Substitutions in a minibinder against 1,4-dihydroxy-2-naphthoyl-CoA hydrolase

Target, the hydrolase from Chlamydiota: MFEYRTQIRMRNTDATGHLFFSEQFNLALEAFEEFLTSVNRDVGHLLNQIEMPIVHAEADYKKPLQLRDLLKIKLGINRLGNTSFSISYFLFNLKTQEEVGSVVIVHVCTDSITKKSISLPLQLRECLERHLWEKDSLNAAVKEE

Starting binder: GRDFVIVIDLARRRTTIDAGEERPVPPTPNVIVVRDADDPDVRRSPDGYLSFTVTLPDGREAPFHLRLFM

Computed backbone of the complex, before any changes:
Amino acid sequence: MFEYRTQIRMRNTDATGHLFFSEQFNLALEAFEEFLTSVNRDVGHLLNQIEMPIVHAEADYKKPLQLRDLLKIKLGINRLGNTSFSISYFLFNLKTQEEVGSVVIVHVCTDSITKKSISLPLQLRECLERHLWEKDSLNAAVKEE
Amino acid sequence: GRDFVIVIDLARRRTTIDAGEERPVPPTPNVIVVRDADDPDVRRSPDGYLSFTVTLPDGREAPFHLRLFM
């Protein structure tokens, strides 16, 4: 899985230094942006031609995070559709080694000019296929959405 | 161009965000529903953020500033 590391900052926290729970989505998207940078050689030429709007997202909150906590986010593609793909994100506190939450974000591929949904371009699909994440046999049953 | 529905389930410690049709969710003090299409306090920024604030049952305010348009 692709890994991204960051630190919880004041913009992410309430007055007591605890992470706003909505910030798990934004931290996941930071990891996704870093992932896209890491595969820019493979897909960068396509990213000016397509958009990847979010159509569904979910977050599960397990343990709190505080200001200055070091965070590791692991991400992988959990499902590829014809026009869509789903990314799973797992968030870990680096000091405690505990999973603190999880995020799933579903993107649809659209043409940047027409804004209509399109099939995943082949090079994007192949890149995403190389990053398929299989947690165990449970995830295999869900892959086909 | 899609409207979002955000469901915050405090008892299950879970948030969902969906583009399109609202799923039926009973209104309870532990479930907060924000409908982008219906709520004038939900703001969209030119750089792709959806922003709003919810009041939790304990009186705390939880800001949402979500990058949903990429």
């Amino acid at each position: 899985m692709f890994e991204y590391r960051t630190q919880i900052r004041m913009r992410n926290t309430d007055a007591t230094g605890h992470l706003f729970f909505s910030e798990q989505f934004n931290l996941a998207l930071e990891a996704f942006e870093e992932f896209l940078t890491s595969v820019n050689r493979d897909v960068g030429h396509l990213l000016n031609q397509i958009e990847m709007p979010i159509v569904h997202a979910e977050a599960d909150y397990k343990k709190p995070l505080q200001l200055r906590d070091l965070l590791k986010i692991k991400l992988g593609i959990n499902r590829l559709g014809n026009t869509s793909f789903s990314i799973s994100y797992f968030l870990f506190n680096l000091k405690t080694q505990e999973e603190v939450g999880s995020v799933v974000i579903v993107h649809v591929c659209t043409d940047s000019i027409t804004k209509k949904s399109i099939s995943l371009p082949l090079q994007l699909r192949e890149c995403l296929e190389r990053h398929l994440w299989e947690k165990d046999s449970l995830n295999a049953a869900v892959k086909e959405e | 161009g899609r409207d979002f529905v955000i469901v915050i389930d405090l008892a299950r410690r879970r948030t969902t965000i969906d583009a399109g049709e609202e799923r039926p969710v009973p209104p309870t003090p532990n479930v907060i529903v924000v409908r982008d299409a219906d709520d004038p306090d939900v703001r969209r920024s030119p750089d792709g953020y959806l922003s709003f604030t919810v009041t939790l049952p304990d009186g705390r305010e939880a800001p949402f500033h979500l990058r949903l348009f990429m």

All structures, and all gains, losses and ties in binding, were computed rather than measured.

Mutant 1. R2Q, D18Y and F64W were made in the starting binder, the first template. R2 had no stable contact, D18 hydrogen-bonded to target H56, and F64 lay against target F21 and S22. Predicted affinity stayed about the same, and the template was kept. Q2 made no lasting contact, Y18 rested on H56, and W64 kept the old partners, while binder I8 lost F21. The larger aromatics seemed tolerated but offered no net gain.

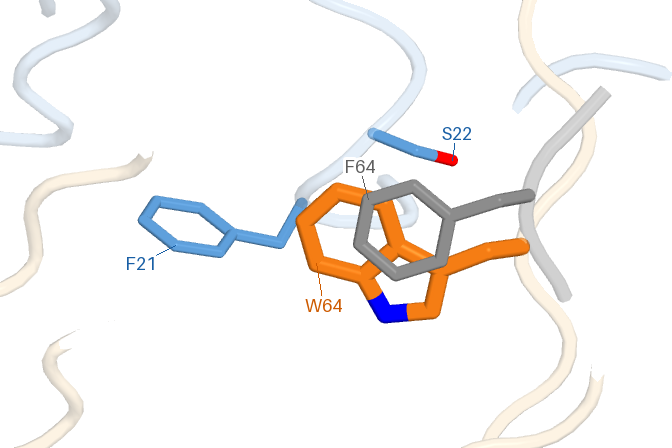
F64W beside target F21 and S22, with the old side chain gray, the new one orange and target residues blue. Here and below, any dashes link polar atoms that lie close in one sampled model; a bond that most other predictions lack is treated as absent in the text.

Mutant 2. R14D and A62I replaced an arginine that formed salt bridges with target E58 and D60 and an alanine that touched target F21. Affinity was estimated to be far lower than the template's. The complex could not be modelled reliably, so the new contacts were unknown. An aspartate facing those carboxylates would turn attraction into repulsion, a plausible cause, although A62I may have contributed.

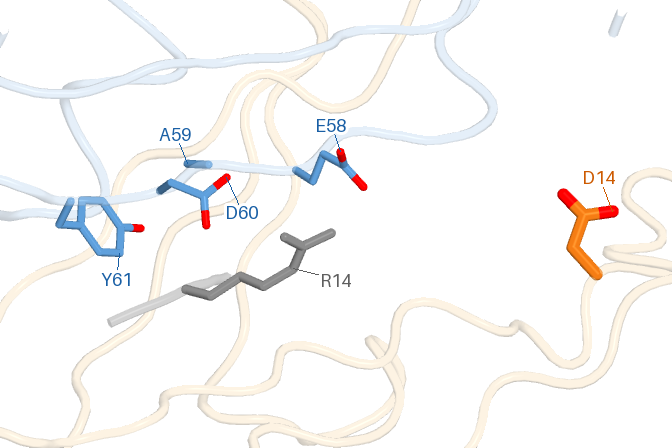
R14D laid onto the earlier design's pose, with target E58, A59, D60 and Y61.

Mutant 3. D18W and A19W changed the aspartate bonded to target H56 and an alanine that met target V55 through both packing and a backbone hydrogen bond. The binder was predicted to bind less tightly. W18 lay on H56, and W19 kept the backbone bond while spreading over target I54 through A57. Farther along the strand, binder R14 lost its salt bridge to target E58. The bulky rings may have disturbed the strand's fit despite covering more surface.

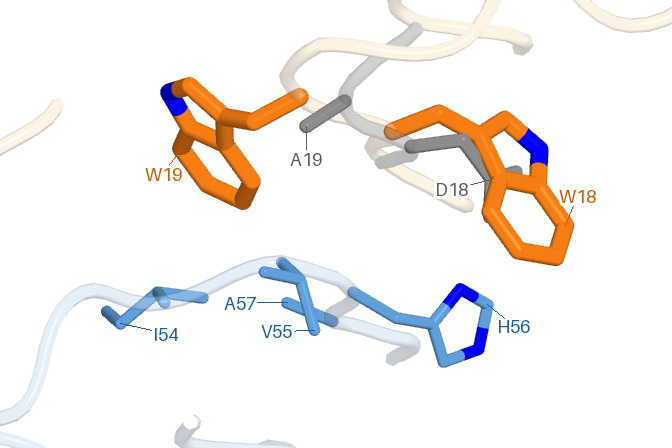
A19W and D18W with target I54, V55, H56 and A57.

Mutant 4. R67L and L68P were combined. R67 had a backbone hydrogen bond to target N26 and a salt bridge to target E33, while L68 only grazed target I54. In the model, the binder held the target less firmly. L67 kept the backbone bond and touched target L29, P68 had no stable partner, and binder F69 reached I54. Either the lost charge pair or proline's restricted backbone could have been responsible.

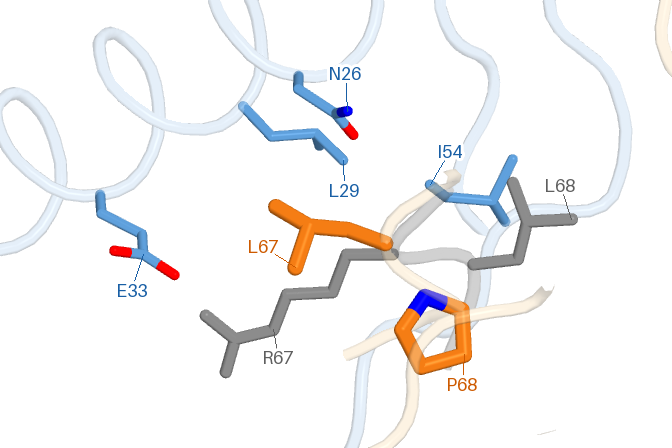
R67L and L68P with target N26, L29, E33 and I54.

Mutant 5. R2Y and R13K replaced the unengaged R2 and R13, which lay against target Y61 and hydrogen-bonded to its backbone. The pair left predicted binding essentially unchanged and was not adopted. Y2 reached target V55. K13 kept the packing and the backbone-to-backbone bond but lost arginine's additional hydrogen bond. That bond was perhaps dispensable, unless Y2 compensated for it.

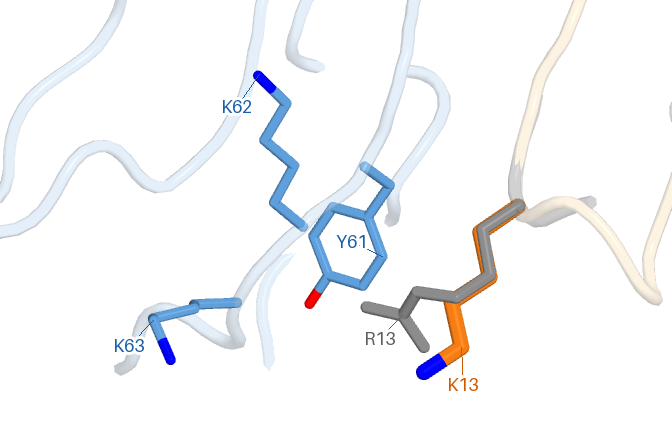
R13K with target Y61, K62 and K63.

Mutant 6. I8H, T16V and L68A were made together. I8 had packed against target F21, whereas T16 only brushed target A57 and E58, and L68 target I54. Placed in the template, they shifted predicted binding very unfavorably. H8 still met F21, V16 rested on E58, and A68 remained marginal. These contacts did not explain so large a drop, though polar histidine might have suited F21, or the binder's own core, poorly.

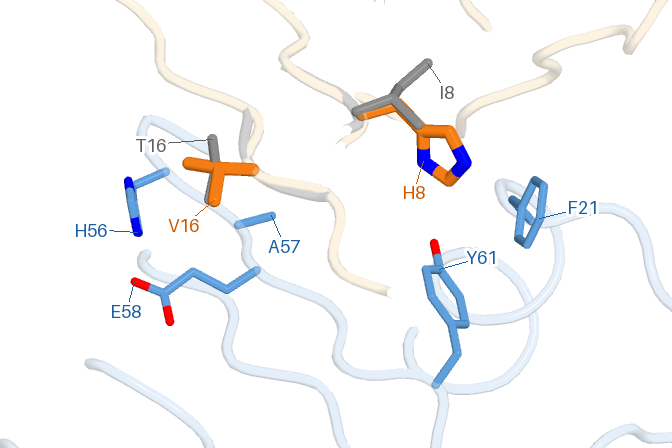
T16V and I8H with target F21, H56, A57, E58 and Y61.

Mutant 7. M70F alone changed the binder's last residue, which had touched target F32. Predicted affinity went up, and this mutant became the template. F70 contacted target L29, F32 and H107, and its backbone bonded to that of target M52. Binder T15 and V54 also gained target F21, and binder L66 gained target N26. The ring probably seated the chain's end better on this largely hydrophobic patch.

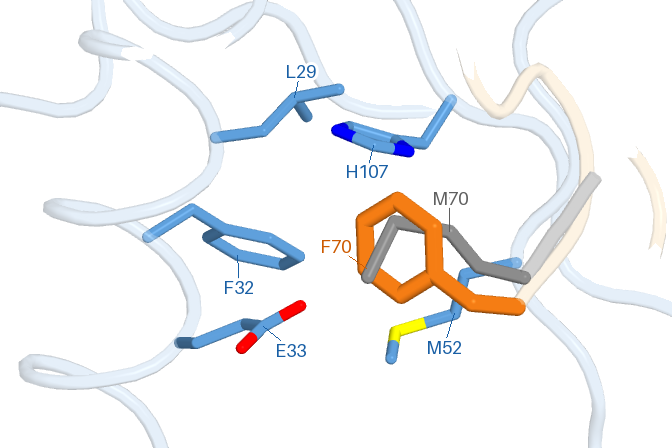
M70F with target L29, F32, E33, M52 and H107.

Mutant 8. I17V, A62I and F64W came next. I17 had packed on target F25 and A57, A62 on target F21, and F64 on target F21 and S22. Estimated affinity was lower than the template's. V17 kept its backbone bonds but lost the packing on A57, I62 touched target F20 instead of F21, and W64 kept its partners. Binder T15 and V54 both lost F21, suggesting that looser packing around that ring and A57 was costly.

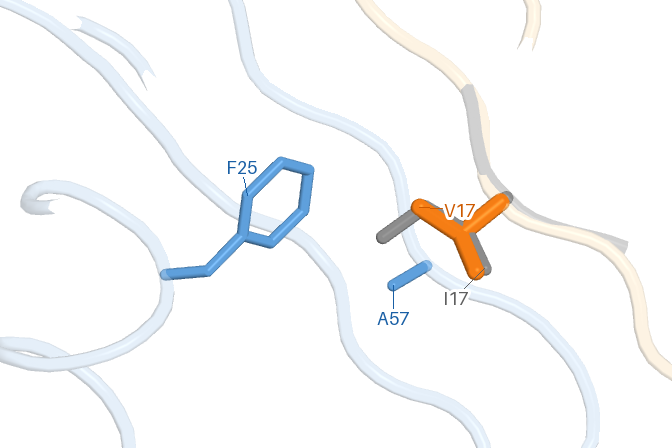
I17V with target F25 and A57.

Mutant 9. R14N and F70Y altered the arginine paired with target E58 and D60 and the ring lying on target L29, F32 and H107. The binder was expected to bind less tightly. N14 hydrogen-bonded to target D60 and the A59 backbone but could form no salt bridge, and Y70 had no lasting contact. Both the missing charge and a hydroxyl ill-suited to the hydrophobic patch were plausible causes.

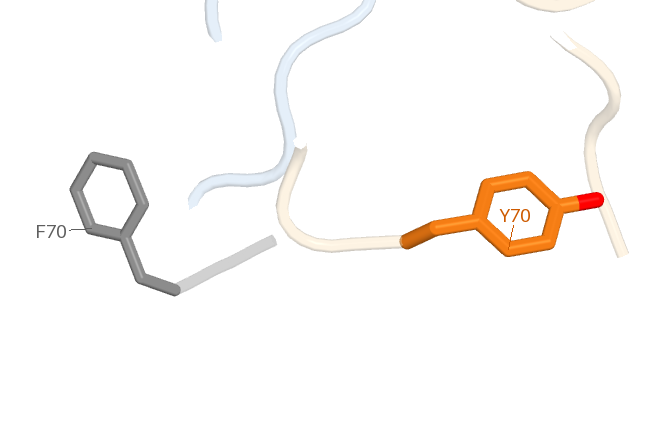
F70Y, with the old binder laid onto the new pose and no target residue near enough to draw.

Mutant 10. T15V and L66V were paired. T15 had sat among target F21, F25 and Y61, hydrogen-bonding to Y61, and L66 had touched target F25 and N26. The modelled binder held the target more firmly and became the template. V15 gave up the Y61 hydrogen bond but kept the aromatic neighbors and a backbone bond to target A59. V66 lay on target S22 and F25, and the flanking binder H65 and R67 gained backbone bonds to target S22 and N26, respectively. Valine may have matched the aromatic cluster better than threonine, or let the strand at 66 settle closer; the two effects were not separated.

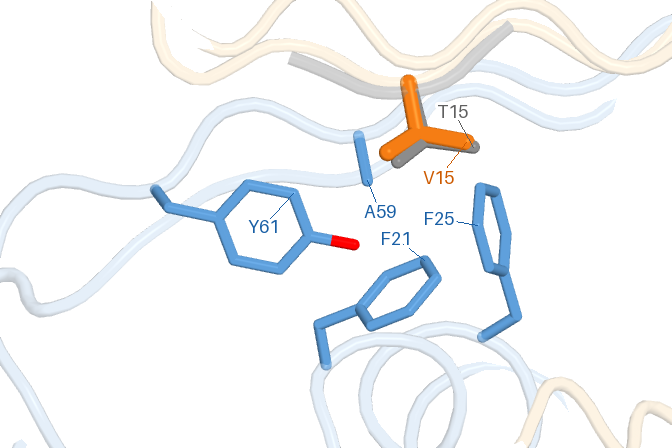
T15V with target F21, F25, A59 and Y61.

Mutant 11. D36T, A62V and F70M were made together. D36 had no stable target contact, A62 touched target F21, and F70 now lay on target L29, F32 and I54. The set strengthened predicted binding and was carried forward as the template. T36 stayed unengaged, V62 remained on F21, and M70 touched only F32. The contacts did not account for the gain. Valine might have filled the space beside F21 better, and phenylalanine at 70 was evidently not essential in this background.

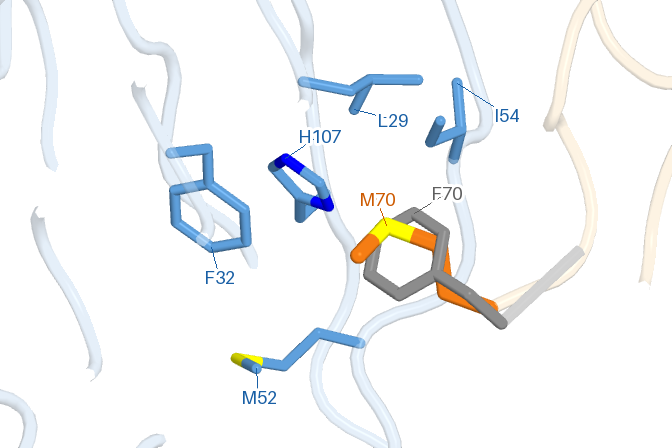
F70M with target L29, F32, M52, I54 and H107.

Mutant 12. V15A and V66F replaced the valine among target F21, F25 and Y61 and the valine on target S22 and F25. In the template, they shifted computed binding sharply for the worse. A15 no longer reached F21, and F66 kept F25 but traded S22 for target I54. A gap at 15, crowding at 66, or both could have spoiled the fit around F25.

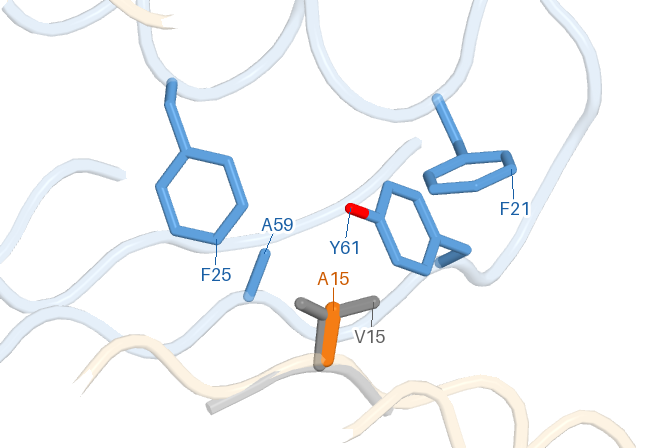
V15A with target F21, F25, A59 and Y61.

Mutant 13. H65Y and V66M changed a histidine whose backbone bonded to target S22 and N26 and the valine on target S22 and F25. Predicted affinity went down. Y65 preserved those backbone bonds, while M66 kept F25 and lost S22. Long, flexible methionine perhaps fitted less snugly than valine, although a cost from Y65 could not be excluded.

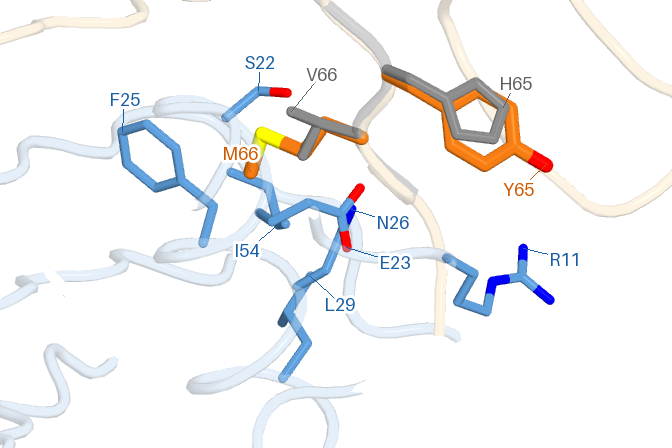
V66M and H65Y with target residues including S22, F25, N26 and I54.

Mutant 14. A19V and P63N replaced the alanine on target V55 and a proline resting against target F20. Affinity was estimated to be below the template's. V19 reproduced alanine's contacts, but N63 only skimmed target F20 and S22. Losing proline's nonpolar, rigid ring was a likely reason, though branching at 19 might also have mattered.

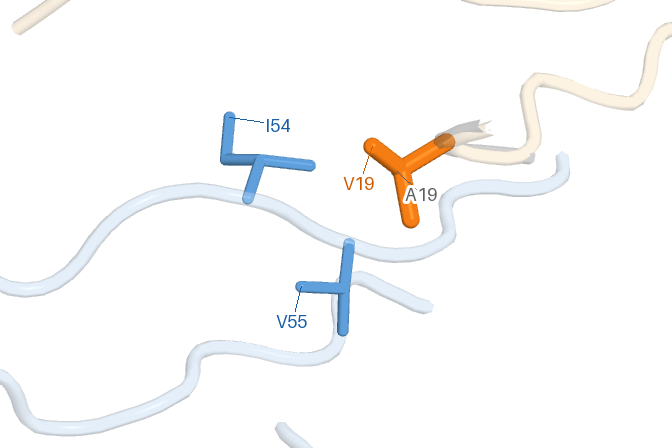
A19V with target I54 and V55.

Mutant 15. V66H and L68M changed the valine on target S22 and F25 and the leucine that grazed target I54. The binder was predicted to bind much less tightly. H66 hydrogen-bonded to target S22 and N26, and M68 gained packing and a backbone bond with I54. However, binder F64 lost target F21, and binder H65 lost its bond to S22. The new bonds probably failed to repay burying a larger, polar ring and disturbing its neighbors.

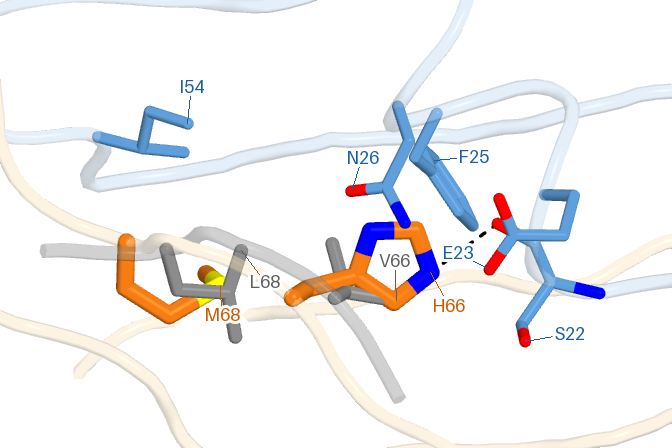
V66H and L68M with target S22, E23, F25, N26 and I54.

Mutant 16. T16H, P63L and M70I were combined. T16 had lightly touched target A57 and E58, P63 lay on target F20, and M70 on target F32. In the model, the binder held the target less firmly. H16 rested on E58, L63 kept F20, and I70 moved from F32 to target I54. Leaving F32 or giving up proline's rigidity may have outweighed the new packing.

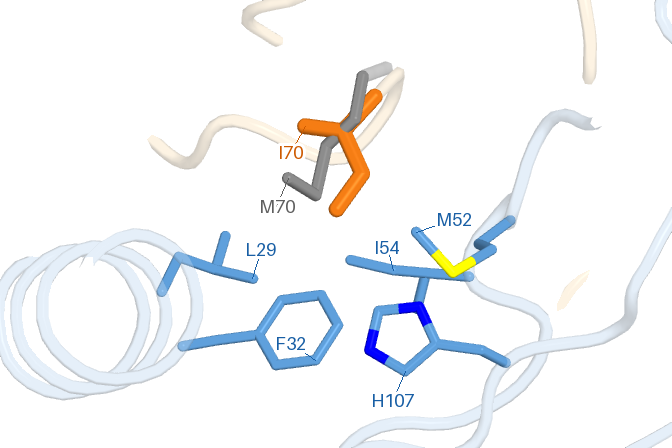
M70I with target L29, F32, M52, I54 and H107.

Mutant 17. I8F, I17D and P63N replaced residues that packed on target F21, on target F25 and A57, and on target F20, respectively. Together they greatly weakened predicted binding. No trustworthy placement of the binder emerged. P63N had been part of a milder loss in mutant 14, so suspicion fell on a charge buried against F25 or on crowding by F8.

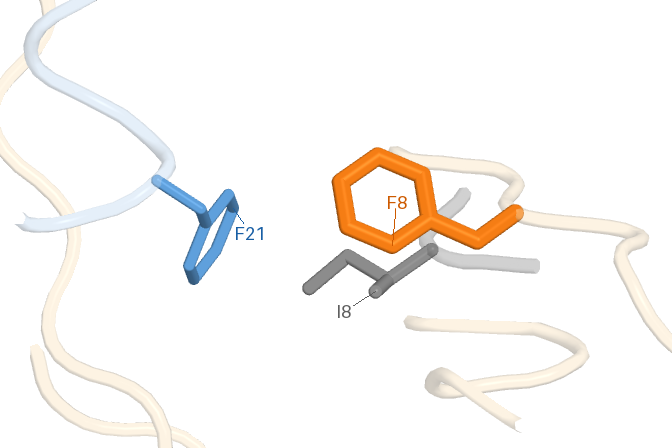
I8F laid onto the earlier design's pose, with target F21.

Mutant 11 was the best design overall, with a confidently modelled interface and predicted binding far better than the start's. It carried T15V, D36T, A62V and L66V, with position 70 back to methionine.

Final binder: GRDFVIVIDLARRRVTIDAGEERPVPPTPNVIVVRTADDPDVRRSPDGYLSFTVTLPDGREVPFHVRLFM

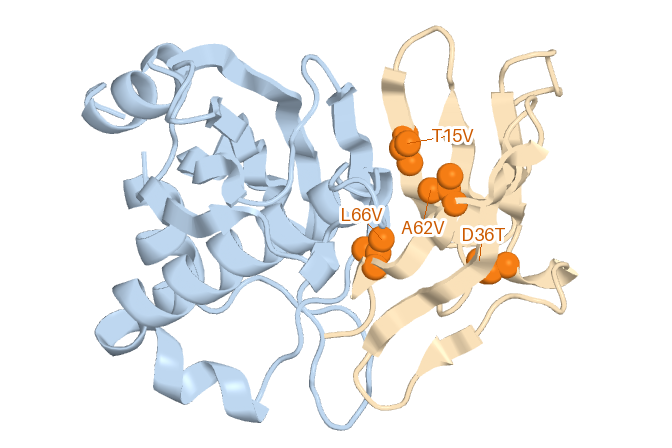
The final complex, with the target pale blue, the binder pale orange and side chains that differ from the start as orange spheres.

The predictions favored a binder strand, residues 13 to 19, paired by backbone hydrogen bonds with target Y61, A59, A57 and V55. Along it they favored a positive charge at 14 facing target E58 and D60, valine at 15 and isoleucine at 17 against target F25, and a small residue at 19. Target F21 was best surrounded by nonpolar side chains: binder I8, V15, V54, V62 and F64. On the other contacting strand, the preferred arrangement was proline at 63 on target F20, compact valine at 66, and backbone bonds from 65 and 67 to target S22 and N26. Methionine or phenylalanine at 70 covered target F32.

The models argued against an acid at 14, polar or charged residues at 8, 17 and 66, shrinking 15 or 17, and bulk at 19 or 66. Most of these preferences were inferred from combined substitutions, and added contacts alone did not reliably raise predicted affinity.